User: What surface does this nanobody cover on its target, a DUF2249 domain-containing protein from a Flavobacteriales bacterium?

Target: MALAFKRVDIRGLSSKLATEKLVSSLNNRKKDEPLWLIDDKEPLDCYAYLIQENYLFETFIMSSREYRVFVGWSYN

Starting nanobody: QVQLVESGGGLVQAGDSLRLACAASGITFSTYSIGWFRQAPGKEREYIARILAVGGYTYYADSVKGRYTISRDNAKNTAYLQMNSLKPEDTANYYCAAVDSRYGGFFDEDNSYWGQGTQVTVSS

In silico complex, binder last:
Amino acid sequence: MALAFKRVDIRGLSSKLATEKLVSSLNNRKKDEPLWLIDDKEPLDCYAYLIQENYLFETFIMSSREYRVFVGWSYN
Amino acid sequence: QVQLVESGGGLVQAGDSLRLACAASGITFSTYSIGWFRQAPGKEREYIARILAVGGYTYYADSVKGRYTISRDNAKNTAYLQMNSLKPEDTANYYCAAVDSRYGGFFDEDNSYWGQGTQVTVSS
């Protein structure tokens, strides 16, 4: 498994804190470099943010307890 | 209407190569991630390769890593799976699937478009 990009672990966080951590990580990343968002469930509030802000993203289900979301850049 | 059509399957001998194609219509191909799956008789469907809309990044199952290469040509709305050093264990029906990366989701019946499959048979 080649996780060459920053990992943002939101397991155990409330939906609000998880979204805040994602937003902070997106704002602090190198320009347009993808990041991995790691959760133990499907992070629906994070999806809502990503969709609202026009990000491309893809979710990998590694197990019932490990979801990895590959977050790219904003499209337009 | 969205359609994915696989092609390039056939009967080959162990050690041979094949190139599968997945031609897509009815979607904005460049924002879709494409996955390849295979299903051998009596086995569960196996997720074997993915090429993302984001950056064209690729991921492979351990069972095919080093032997298979996924690629895409957005101008032709087509993804490819180059399969080298084929083994009898690679015998399966191969499917492509597409997920819209603008909305995320998983390669499953609710979030994905699926092709009808192409048969690959590898004799010893």

Advisor: It covers mainly strands and nearby loops, where the target's acidic E58 lies among hydrophobic L56, F60 and F70. Nothing here has been assayed: structures and binding effects alike are computed.

User: In the binder's CDR2, R50 forms a salt bridge with target E58 and touches F60, while L52 rests against E58, F60 and F70. What do R50Q and L52F do?

Advisor: The design ranks lower, with no reliable pose. Lost charge or added bulk could be responsible.

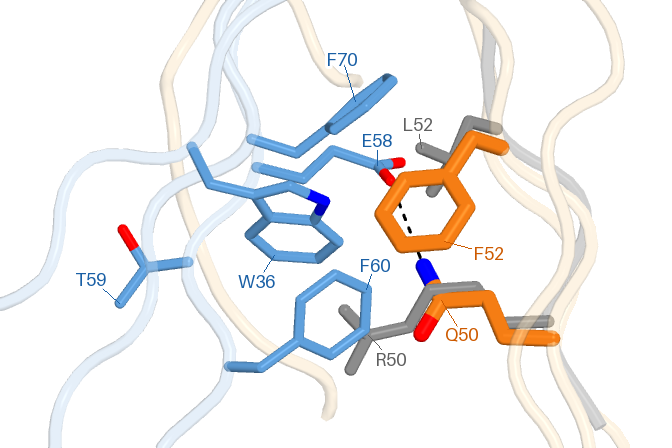
R50Q and L52F near target E58, F60 and F70, with old side chains gray, new ones orange and target residues blue. Throughout, dashed lines are the polar contacts of just the one model drawn; only those that persist from model to model count as bonds in the text.

User: What about R50N with F107L, at a CDR3 position lacking steady target contact?

Advisor: This underperforms in silico. Its placement is uncertain, but asparagine cannot keep the salt bridge, which may matter.

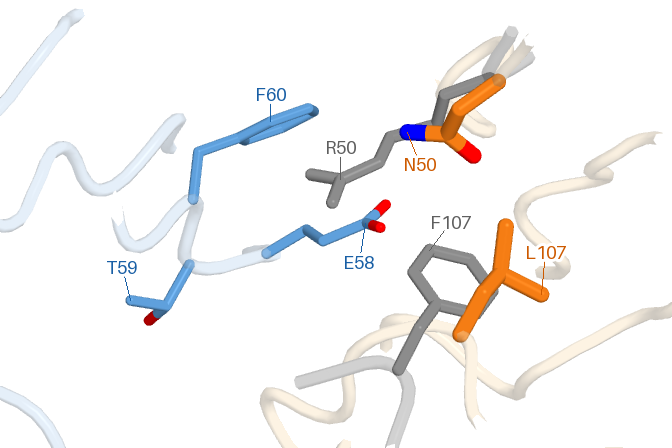
R50N and F107L with target E58, T59 and F60.

User: CDR2's Y57 touches target F5, P34 and F70. How does Y57N fare with L52V?

Advisor: The pair is predicted to impair binding. No clear pose emerges; both smaller side chains might cover target F70 less well.

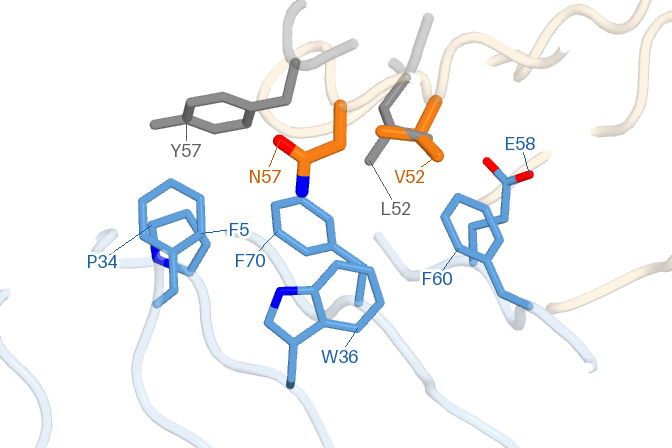
L52V and Y57N near target F5, P34 and F70.

User: CDR3's V99 only grazes target E58. And V99T?

Advisor: It ranks higher and becomes the running best. Binder G104 gains a backbone hydrogen bond with target T59, while binder F106 leaves target I61. Threonine makes no steady contact itself, so it probably acts through the loop's shape.

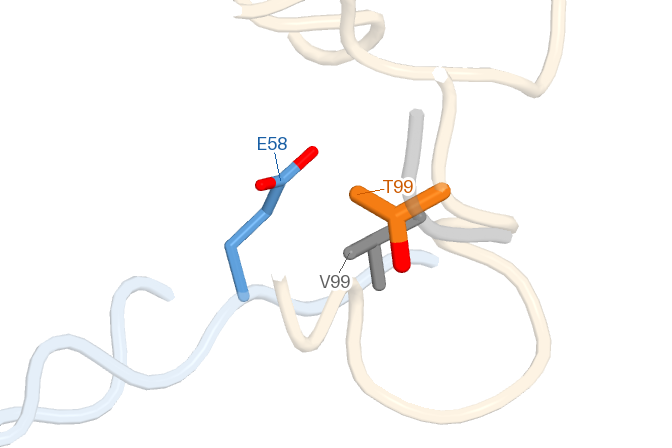
V99T beside target E58.

User: Binder R50 now just touches target F60, and CDR2's Y59 lies against W36 and F60. What about R50K with Y59D?

Advisor: Predicted binding is much weaker, without a dependable pose. Aspartate may be poorly suited to that aromatic patch, though lysine could contribute.

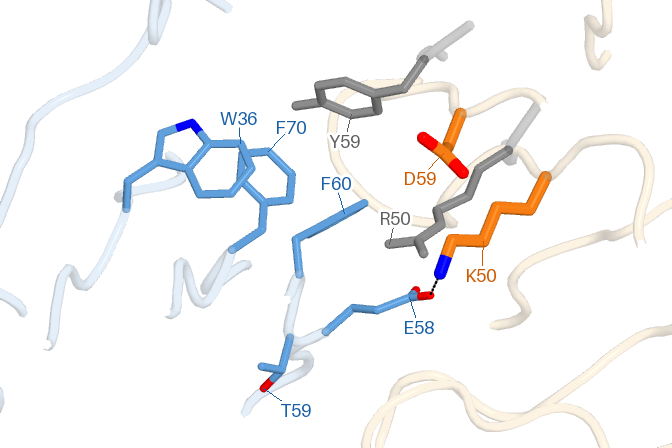
R50K and Y59D near target W36, E58 and F60.

User: CDR2's V54 contacts target L56, F70, G72 and W73, and binder Y57 meets F5 and F70. What of V54I with Y57I?

Advisor: The design ranks far lower and cannot be placed reliably. Losing tyrosine's flat ring is one possible cause.

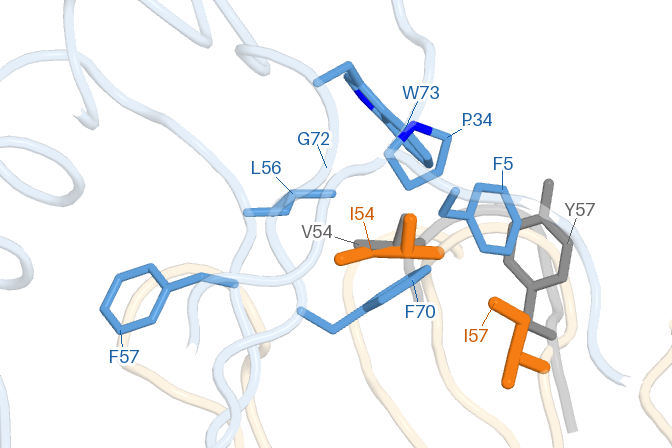
V54I and Y57I near target F5, L56 and F70.

User: Suppose Y57I comes with G104W, at the glycine bonded to target T59?

Advisor: That is predicted to be very harmful. The pose is unresolved, but tryptophan might crowd the target strand, compounding any cost of Y57I.

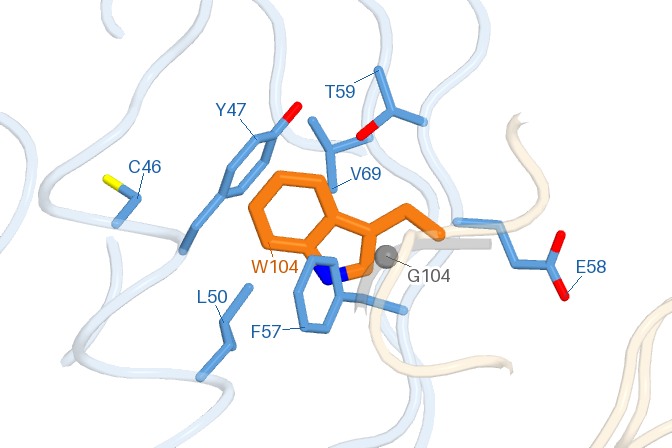
G104W overlaid on the earlier pose, near target Y47, F57 and T59.

User: In CDR3, R102 touches target L56 and Y75, and F106 touches Y47 and T59. What follows from R102P and F106S?

Advisor: They underperform badly in silico, leaving no trustworthy pose. Proline may distort the loop, while serine gives up hydrophobic surface.

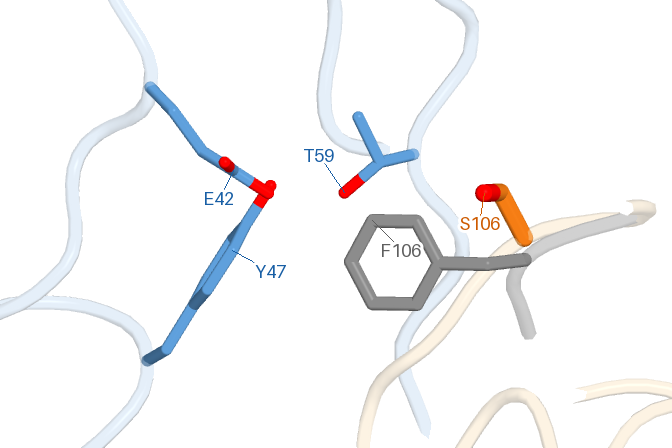
F106S overlaid on the earlier pose, near target E42, Y47 and T59.

User: CDR2's G55 brushes target W73, and binder Y59 still meets W36 and F60. How about G55W with Y59I?

Advisor: These are predicted to improve binding, and both join the running best. W55 lies against target F5, E33 and P34, I59 keeps only F60, and binder V54 loses W73. The broad new ring plausibly helps, although neither replacement is tested alone.

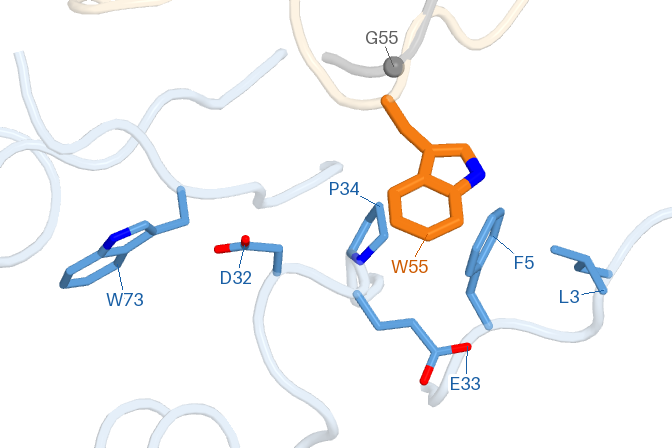
G55W near target F5, E33 and P34.

User: Binder L52 contacts target E58, F60 and F70, and V54 now meets P34, L56, F70 and G72. What do L52K and V54F do?

Advisor: They rank far lower, with no convincing placement. Burying a charge or wedging in a ring could disrupt packing around target F70.

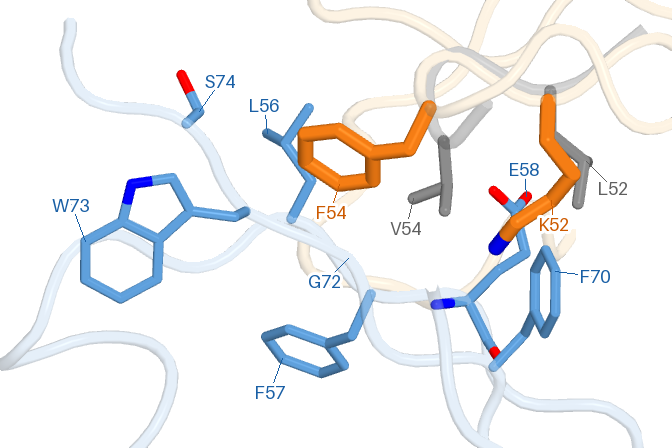
L52K and V54F overlaid on the earlier pose, near target L56, E58 and F70.

User: And V54G with G104S, at the backbone link to target T59?

Advisor: This design is predicted to bind much more weakly. There is no reliable pose to explain why, though adding one glycine and removing another could reshape both loops.

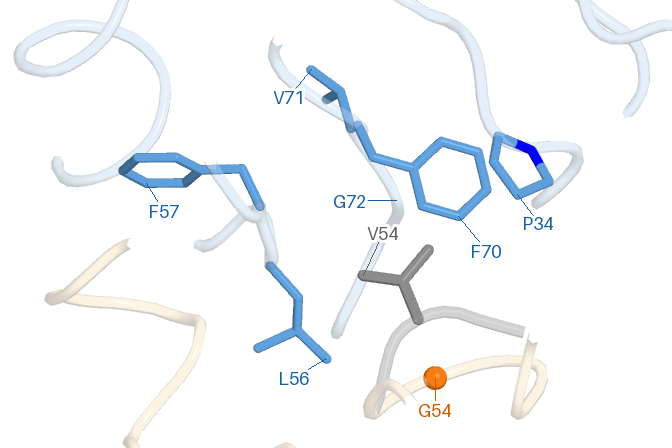
V54G overlaid on the earlier pose, near target P34, L56 and F70.

User: CDR3's Y103 rests on target I51, and F106 now touches only T59. What about Y103V with F106I?

Advisor: The pair outperforms the running best in silico and is carried forward. V103 merely skims target I51 and F57, but I106 reaches E42, T59 and I61. The backbone bond to T59 shifts from binder G104 to G105. Together, the smaller branched residues may seat the loop better.

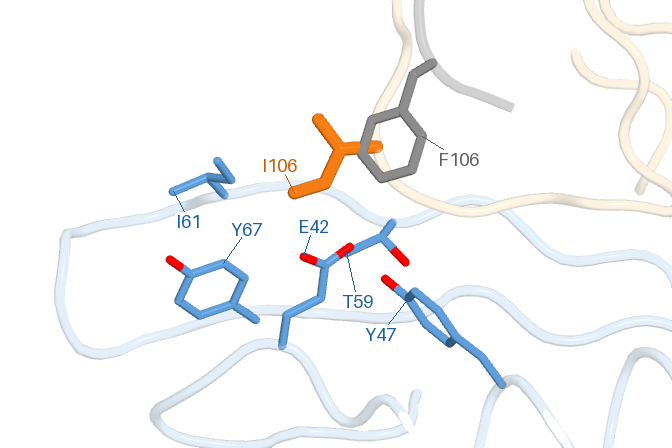
F106I near target E42, T59 and I61.

User: Binder W55 now covers target F5, D32, E33 and P34. What if W55I accompanies I106S?

Advisor: The design ranks lower. I55 keeps target F5 and P34 but trades D32 and E33 for F70 and W73. S106 has no steady contact, and binder G105 loses its backbone bond. A loosened CDR3 may be part of the cost.

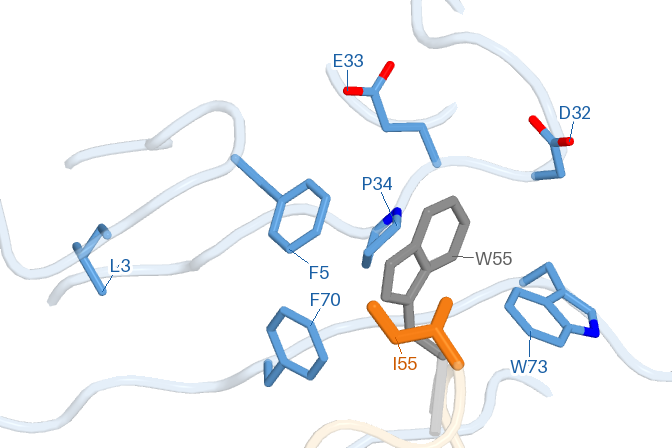
W55I near target F5, P34, F70 and W73.

User: CDR1's S33 and CDR3's S101 both hydrogen-bond to target E58; S101 also touches L56 and pairs with F57's backbone. What about S33K and S101G?

Advisor: They are predicted to impair binding severely. K33 forms a salt bridge with E58, but G101 keeps only the backbone bond, and binder G105 and I106 lose target T59. The new charge pair apparently cannot offset those losses.

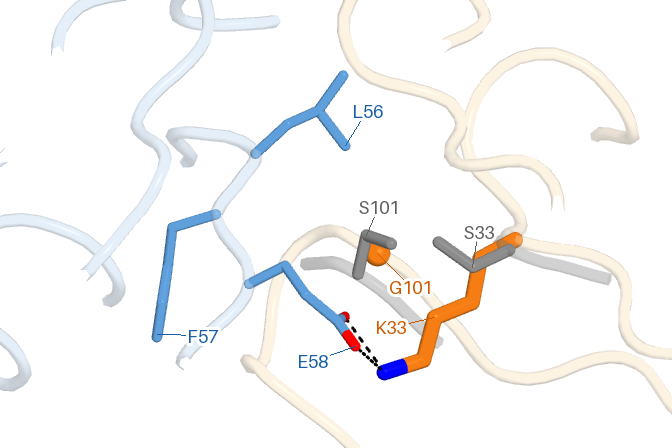
S33K and S101G near target L56, F57 and E58.

User: Binder R102 now touches just target L56. What does R102E do alone?

Advisor: It ranks far lower, and no credible pose remains. A negative charge may be unwelcome near target E58, or arginine's long chain may be needed for packing.

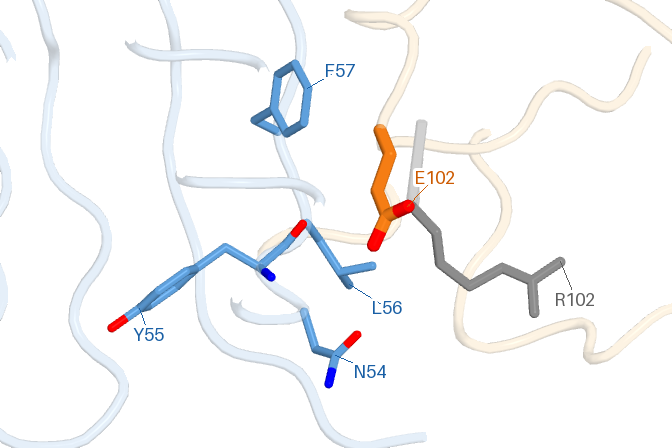
R102E overlaid on the earlier pose, near target Y55, L56 and F57.

User: And V54S alone, where valine contacts target P34, L56, F70 and G72?

Advisor: It is predicted to be harmless, ranking about the same, so the running best keeps valine. Serine touches target G72 and W73 and hydrogen-bonds to W73's backbone. That may balance the lost packing and the loss of binder R50's salt bridge.

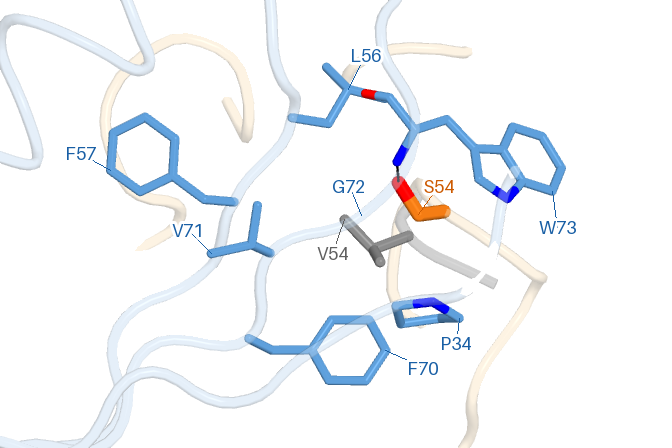
V54S near target F70, G72 and W73.

User: Which design is best overall?

Advisor: The one carrying G55W, Y59I, V99T, Y103V and F106I. It ranks far higher than the start, with moderate confidence in its predicted interface.

Final nanobody: QVQLVESGGGLVQAGDSLRLACAASGITFSTYSIGWFRQAPGKEREYIARILAVWGYTIYADSVKGRYTISRDNAKNTAYLQMNSLKPEDTANYYCAATDSRVGGIFDEDNSYWGQGTQVTVSS

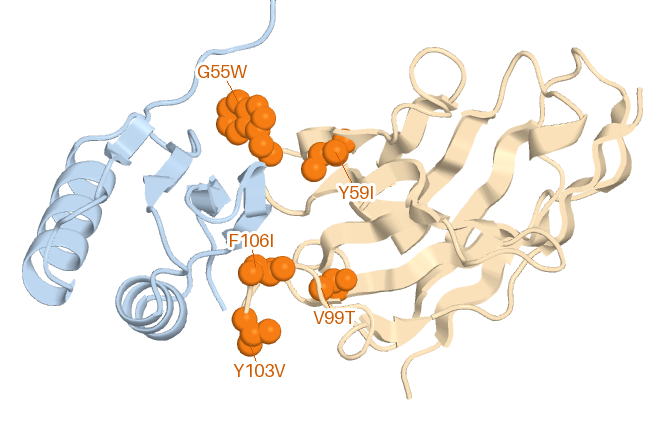
The final complex, with the target pale blue, the binder pale orange and changed side chains as orange spheres.

User: What does this target want from a binder?

Advisor: The predictions favor hydrophobic CDR2 coverage: L52 and I59 on target F60, Y57 on F5 and F70, and a broad W55 ring over F5 and the loop from D32 to P34. Binder position 54 accepts valine or serine. Around target E58, they favor small hydrogen-bonding S33 and S101 alongside R50, whose salt bridge comes and goes. In CDR3, they favor T99, R102 against target L56, backbone bonds to F57 and T59, and a branched hydrophobic residue at 106.

The clearest thing to avoid is glutamate at binder position 102. Paired replacements also argue, less directly, against replacing R50 or G104, charges at 52 or 59, losing the ring at 57, serine at 106, and combining S33K with S101G.